# Editing a minibinder against MshK

The target was the MSHA biogenesis protein MshK from the Telluria group, and the sequence used may represent a single domain of it. The binding site lay along two stretches of β-strand and their neighbouring loops.

Target sequence: MAVLLSAPCYASSSSESNSSSINVSDEQSVATIKGRAGIAVIQGDKVELDRRTVYVNGLSYGKVPDLCEIQYIVTKTARTLYVDGKPRSPAAK

Starting minibinder, 93 residues: SLARALRQIREAFEVIRLQIERDVGKDVADRVMANREPEVTVTAEDGTVVTLRRRYDPEEETLNLDLTITARDGSVTNTVELRGISAAALLAN

Structure prediction before any mutation:
Amino acid sequence: MAVLLSAPCYASSSSESNSSSINVSDEQSVATIKGRAGIAVIQGDKVELDRRTVYVNGLSYGKVPDLCEIQYIVTKTARTLYVDGKPRSPAAK
Amino acid sequence: SLARALRQIREAFEVIRLQIERDVGKDVADRVMANREPEVTVTAEDGTVVTLRRRYDPEEETLNLDLTITARDGSVTNTVELRGISAAALLAN
């Protein structure tokens, strides 16, 4: 039954929801990106999740799982990226 | 502080503008960003609909921005939450 197999793609495949959150405090600022894509700018740094790759200021921090949680934490002394709770270094494979 | 909150508000709206510009076009981005109403809807020439909602909760000190881009083949919703935004920072923006 080829008719049932040719159902319109536009009706079913494309509803996507992504979120980001920035929490601003005197001690630290935290950016969180959830979903498949997102951009957050925090304390002058641009964090981008795009096509399963996470970038900070254009520098790749490597591949990430589909539908992951990215956190970027800025303190007075450090800026640290987390992918699903685990710290990540730039493009170290 | 007030300066950090103002910076974060400006950065969040710039992220929104860049997302619309990338996915739809500069003209639509300019039209959406020029309108300060709590909900703005702009329809692009190809029929793509862009809606930006902005909501502020003074008790939680939280600004929420919801961007929905609906094309013929589906929609993407990106939500941005800014926590730690005083009413003074919002009014000064």

All structures were predicted, and each outcome came from comparing computed interface scores, with nothing measured.

The starting binder laid strand 4 alongside target N18–I22, pairing backbone to backbone, while helix 1 rested on target V24, I39, V41 and Q43. Each mutant was made from and compared with the best design so far, called the reference. Edits always refer to the binder.

## V76A/E81P

Binder V76, in a loop, leaned on target E16. Binder E81, in strand 4, formed backbone hydrogen bonds with target S20 and I22 and also contacted S21. The mutant was predicted to bind far worse, and no reliable complex emerged. Proline lacks an amide hydrogen and fits poorly in a paired strand, making it the likelier cause, although neither edit was tested alone.

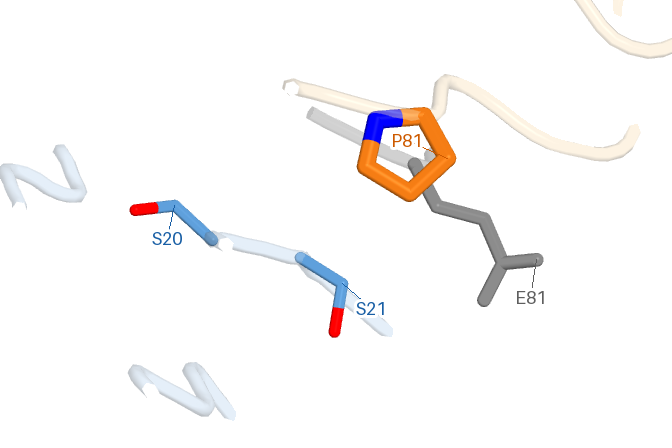
E81P beside target S20 and S21, with the old side chain in gray, the new one in orange and target residues in blue. Only one of the repeated predictions is pictured each time, with dashes for its possible hydrogen bonds; the text follows the consensus of the predictions, so the two can differ.

## R22A/S75M

Binder R22 on helix 1 only grazed target I39 and E48, while loop residue S75 paired its backbone with target S14 and E16. These edits were predicted to be neutral and were dropped. A22 had no persistent contact, and M75 kept both pairings, as one might expect of bonds made by the main chain.

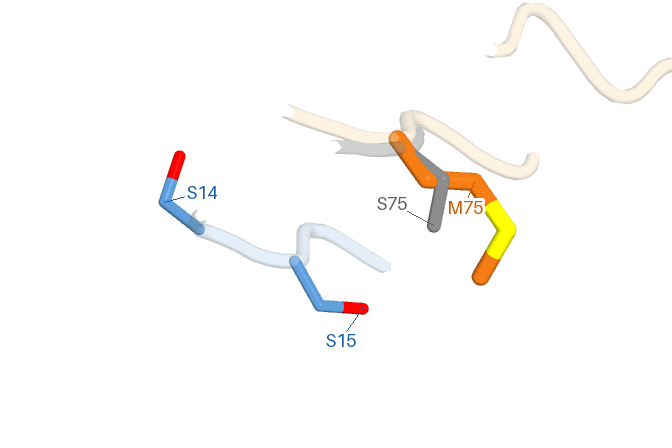
S75M with target S14 and S15.

## E11K/D73E

Binder E11 on helix 1 sat against target V41, and the backbone of loop residue D73 hydrogen-bonded to target S14. The pair was predicted to be strongly deleterious, leaving no trustworthy binding mode. Reversing a charge seemed more disruptive than lengthening an acid, but this mutant could not separate the two.

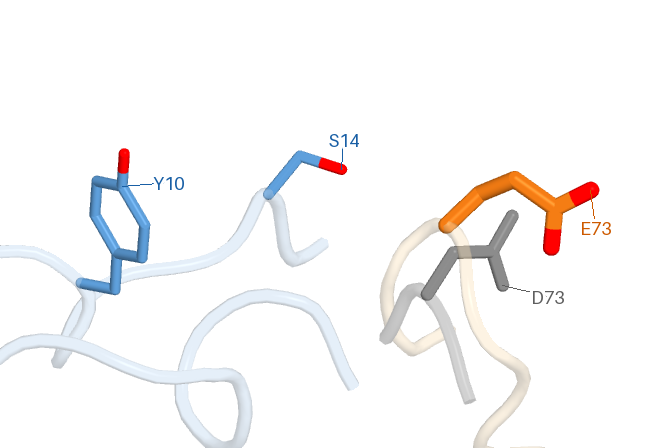
D73E with target Y10 and S14.

## E11K

Here the binder glutamate against target V41 became lysine with no other edit. Predicted binding again diminished sharply, and the binder could not be placed with confidence. E11K was therefore enough to explain the previous result. Just beyond target V41 lies the Q43–G44 loop, whose backbone amides could plausibly donate hydrogen bonds to a carboxylate but not to lysine.

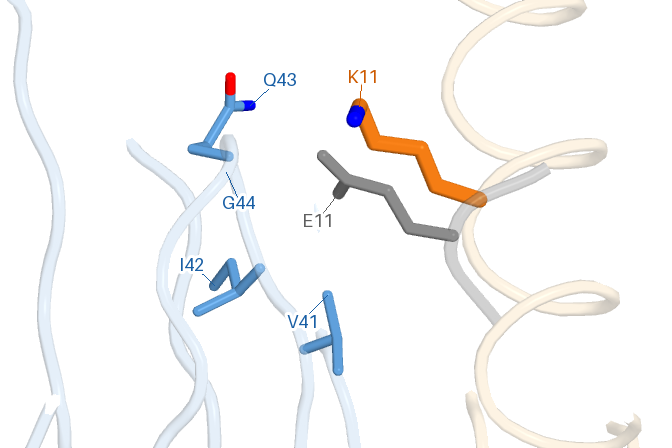
E11K with target V41, I42, Q43 and G44.

## M33L/R72N

Neither binder M33 in helix 2 nor R72 in a loop made lasting contact with the target. The mutant was superior by the score and became the reference. L33 and N72 also stayed off the target, so the contacts did not explain the gain.

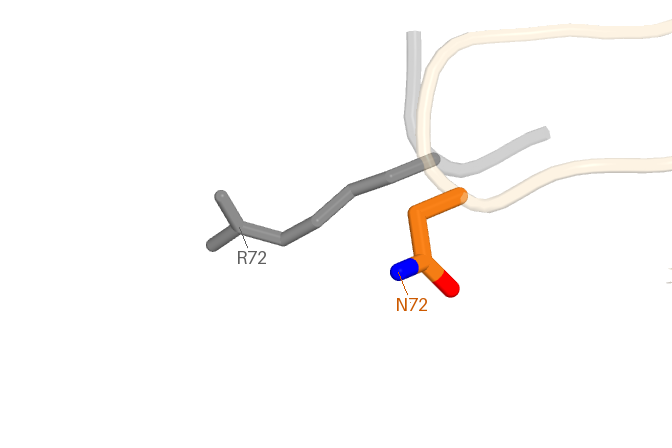
R72N, with no target residue near enough to be drawn.

## Q8K/E81F

In the new reference, binder Q8 on helix 1 lay against target I22 and V24 and hydrogen-bonded to the backbone of V41. Binder E81 still paired with the target strand and bonded to S21. Much worse binding was predicted, with no dependable pose. Lysine may have put a charge in a greasy spot, and phenylalanine could not replace the side-chain bond to serine. Either or both could have been responsible.

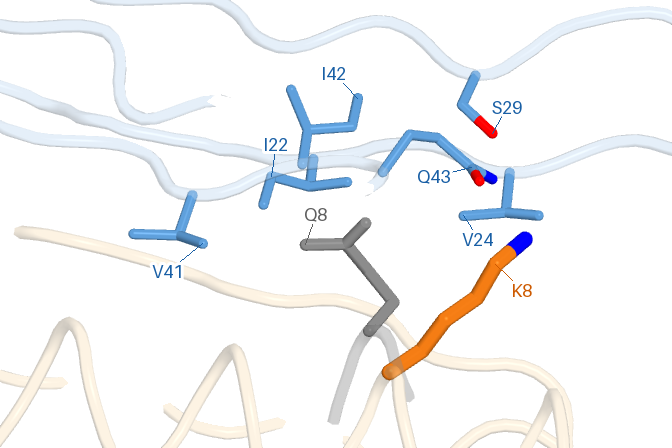
Q8K with target I22, V24, S29, V41, I42 and Q43.

## E11F/R22H

Binder E11 now hydrogen-bonded to the backbone of target Q43 and G44 as well as touching V41, whereas binder R22 just brushed target I39. This mutant was far inferior by the score, and its placement was uncertain. Since alanine had been tolerated at binder position 22, suspicion fell on E11F. Like lysine, phenylalanine cannot accept hydrogen bonds from that loop.

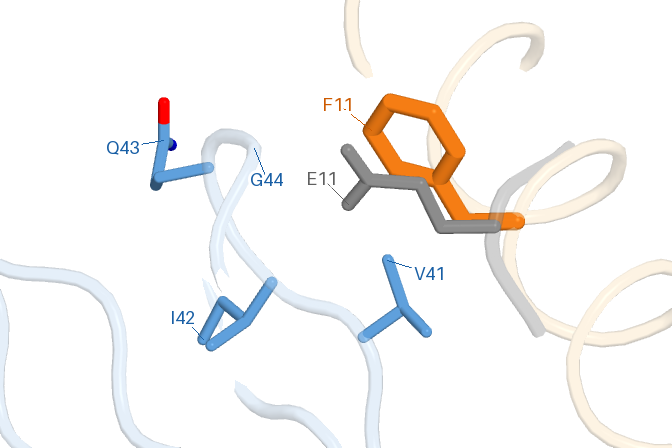
E11F with target V41, I42, Q43 and G44.

## E59R/E81R

Binder E59 was in a loop with no stable target contact, and E81 paired with target S20 and I22 while touching S21. Together the edits were predicted to boost binding, and both were carried forward.

R59 remained off the target, but the pose moved. Binder R81 now paired with target I22 and V24, two residues further along, and lay against N23. Binder L18 reached target I39, binder R22 formed a salt bridge with target D50, and binder S75 paired with target N18. Binder R4, R7 and Q8 lost contacts with target S25, Q43 and I22, respectively. The gain may have reflected this rearrangement, and neither edit could be credited alone.

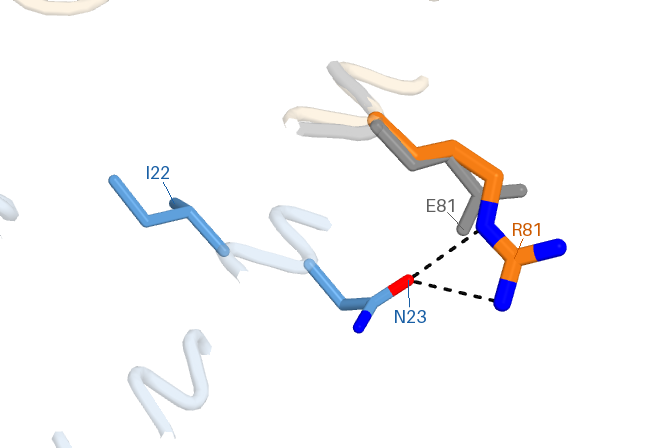
E81R with target I22 and N23, the old binder laid onto the new pose.

## T68I

Binder T68, in strand 3, had no regular contact with the target. Its replacement was predicted to be highly beneficial, and the mutant took over as the reference.

I68 made no steady contact either, yet the pose shifted again. Binder Q19 gained hydrogen bonds to target S20 and the backbone of I39, and binder T79 paired with target N18. Binder V15 left target I39, and binder S75 lost its pairing with target E16 and N18. The effect was presumably indirect: isoleucine suits β-strands and may have firmed up the sheet that presents strand 4.

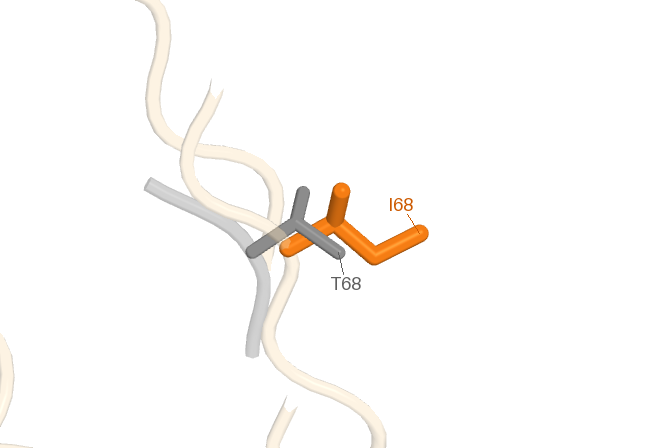
T68I, with no target residue close enough to be drawn.

## R4L/R83P

Binder R4 on helix 1 was by now free of the target, while R83 in strand 4 paired its backbone with target I22 and V24. The edits were predicted to diminish binding greatly and were discarded.

P83 lost the pairing and only skimmed target I22, and L4 hardly reached target V24 and D26. Binder Q8, V15 and Q19 picked up packing, but binder E11 lost contacts with target I42, Q43 and G44. As at position 81, a proline interrupting the paired strand was the probable cause.

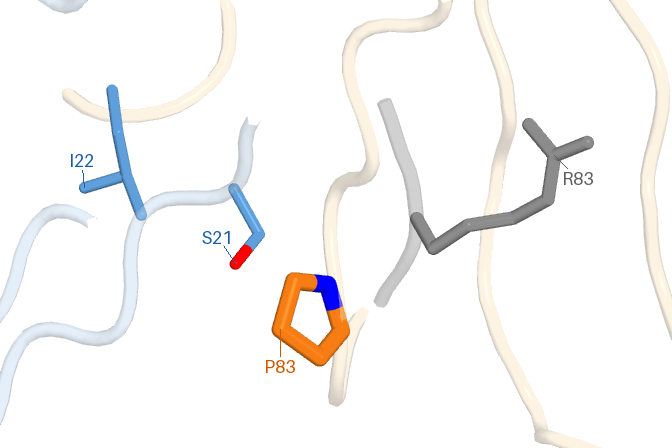
R83P with target S21 and I22, the old binder superposed on the new pose.

## V15T/V76I/T77I

Binder V15 on helix 1 nestled against target I22, A40 and V41. Binder V76 lightly touched target E16 and S17, and binder T77 paired with target N18. The triple mutant was predicted to bind better and became the reference.

T15 stayed on target I22 and added a hydrogen bond to the backbone of V41. I76 only grazed target S17, and I77 kept its pairing. Elsewhere, binder R7 bonded to target Q43, while binder E14 and Q19 settled against target V41 and I39, respectively. Threonine is shaped like valine but carries a hydroxyl, which could suit a spot mixing hydrophobic surface with exposed backbone. Its share of the gain was not isolated.

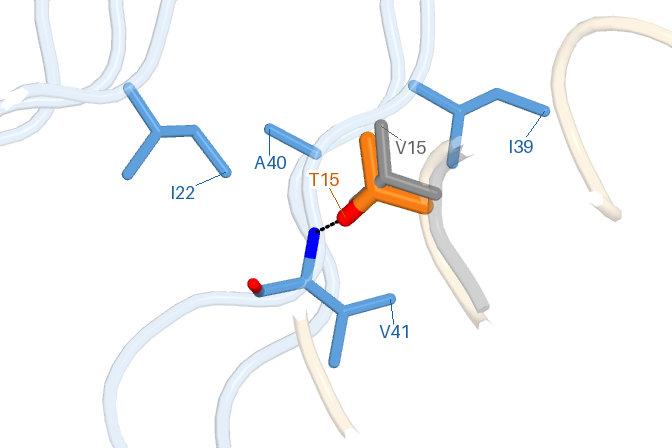
V15T with target I22, I39, A40 and V41.

## R55E/N72K

Binder R55 in strand 2 and N72 in a loop both lacked consistent target contacts. The score was essentially unchanged, so the reference stood. E55 and K72 did not engage the target either, which probably explained the tolerance of altered charges.

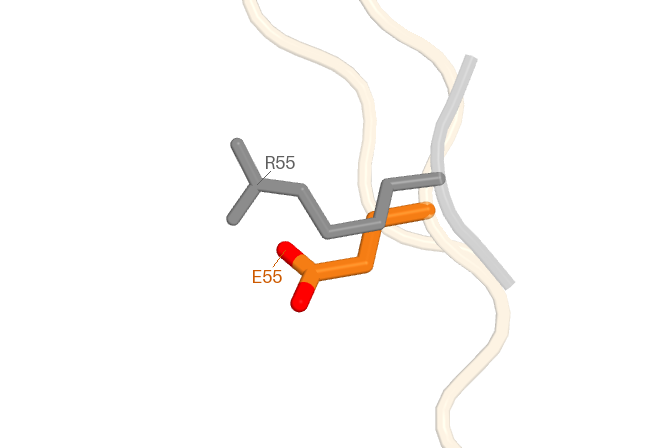
R55E, with no target residue within drawing range.

## L18F

Binder L18 on helix 1 rested on target I39 and K46. Phenylalanine was predicted to be neutral and was not kept. The ring retained both contacts and reached target V41, but binder E14 lost its hold there, so one contact may simply have replaced another.

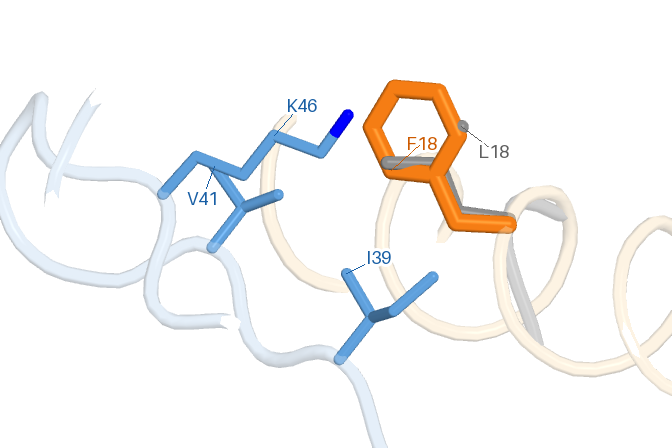
L18F with target I39, V41 and K46.

## L82H/R83K

In strand 4, binder L82 lay on target I22, and binder R83 paired with target I22 and V24. The mutant proved inferior by the score and was set aside.

H82 still touched target I22, and K83 preserved the pairing. Binder Q8 gained contact with target V24, but binder T15 came away from target I22. A polar histidine may have covered that isoleucine less well than leucine did, though a contribution from R83K could not be excluded.

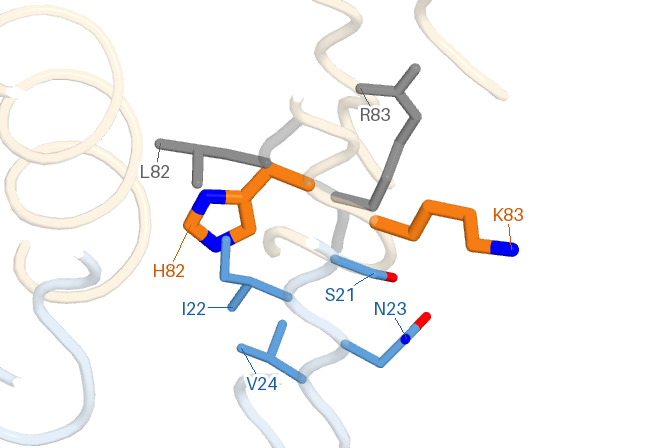
L82H and R83K with target S21, I22, N23 and V24.

## L18D

This time the binder leucine on target I39 and K46 became a small acid. Predicted binding stayed about level, and leucine was retained. D18 kept contact with target I39 and formed a salt bridge with K46, perhaps offsetting its smaller hydrophobic surface. With aromatic, aliphatic and acidic residues all comparable, the position looked permissive.

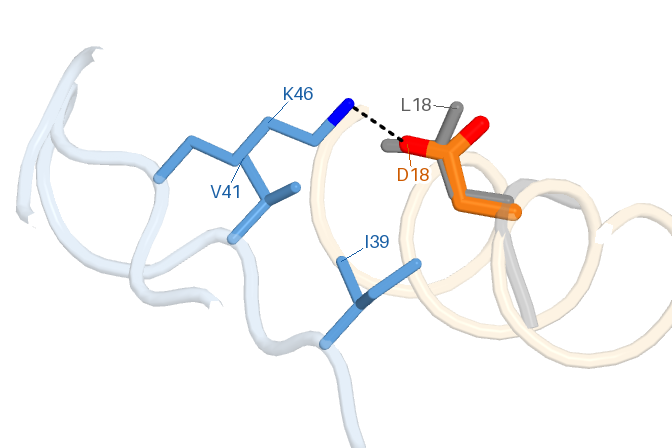
L18D with target I39, V41 and K46.

## R81Q

Binder R81 was back in its earlier register, pairing with target S20 and I22. Glutamine left the score much the same and was not adopted. Q81 made the same backbone bonds, suggesting that the positive charge mattered little in this pose.

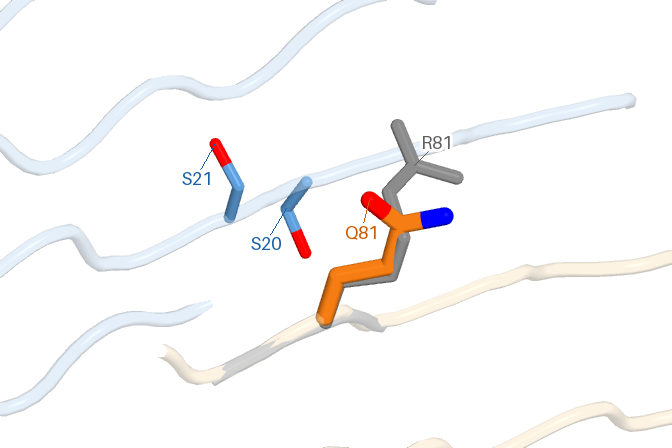
R81Q with target S20 and S21.

## E11D/E14R/V80L

Binder E11 lay against target V41, I42 and Q43 and bonded to the backbone of Q43 and G44. Binder E14 touched target V41, and binder V80 in strand 4 scarcely met target S20. The combination was predicted to be neutral, leaving the reference in place.

D11 kept both backbone bonds but no longer packed against target Q43. R14 stayed on target V41, and L80 made fuller contact with target S20. Binder I85 gained target V24, while binder Q19 and N78 lost packing on target I39 and N18, respectively. Tolerance of aspartate supported the idea that the carboxylate was what counted at binder position 11.

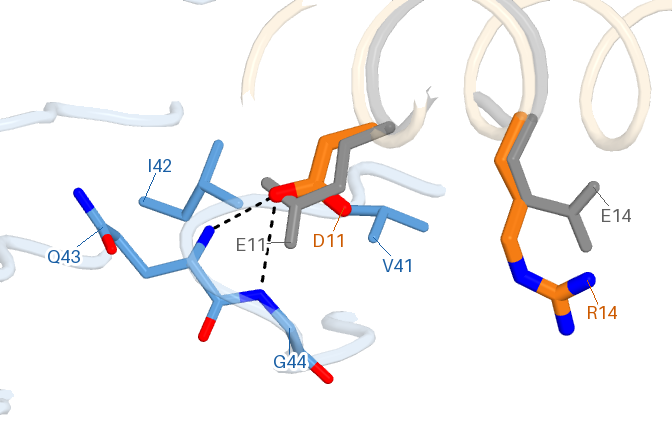
E11D and E14R with target V41, I42, Q43 and G44.

## The final design

The overall best carried V15T/M33L/E59R/T68I/R72N/V76I/T77I/E81R. It was far superior to the start by the score, and its interface was modelled with confidence.

Final sequence: SLARALRQIREAFETIRLQIERDVGKDVADRVLANREPEVTVTAEDGTVVTLRRRYDPREETLNLDLIITANDGSIINTVRLRGISAAALLAN

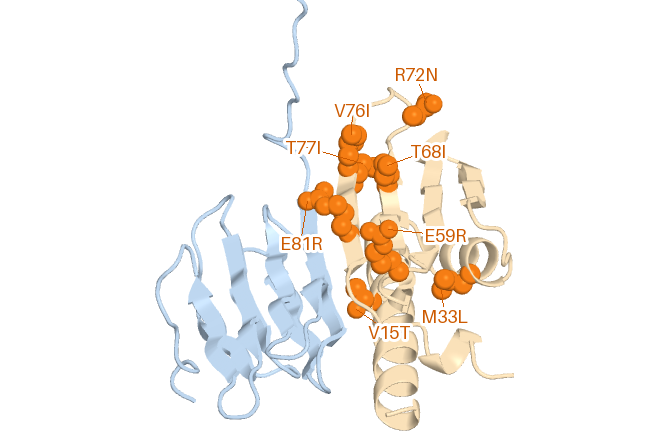
The final complex, with the target in pale blue, the binder in pale orange and side chains that differ from the start as orange spheres.

## What MshK wants from a binder

The predictions favored an unbroken strand in which binder positions 77, 79, 81 and 83 paired with target N18, S20, I22 and V24. Arginine and glutamine both served at binder position 81, and leucine at 82 appeared to suit target I22. Behind that strand, isoleucine at binder position 68 was strongly favored despite making no steady target contact.

On helix 1, they favored an acid at position 11, facing the backbone of target Q43 and G44. The best design also used binder T15 and Q19 to combine packing with hydrogen bonds to the backbone of target V41 and I39. Binder position 18 accepted varied chemistry.

The clearest things to avoid were lysine at binder position 11 and, judging from paired edits, phenylalanine there or proline in the paired strand. Q8K/E81F and L82H/R83K were also disfavored, though only as combinations.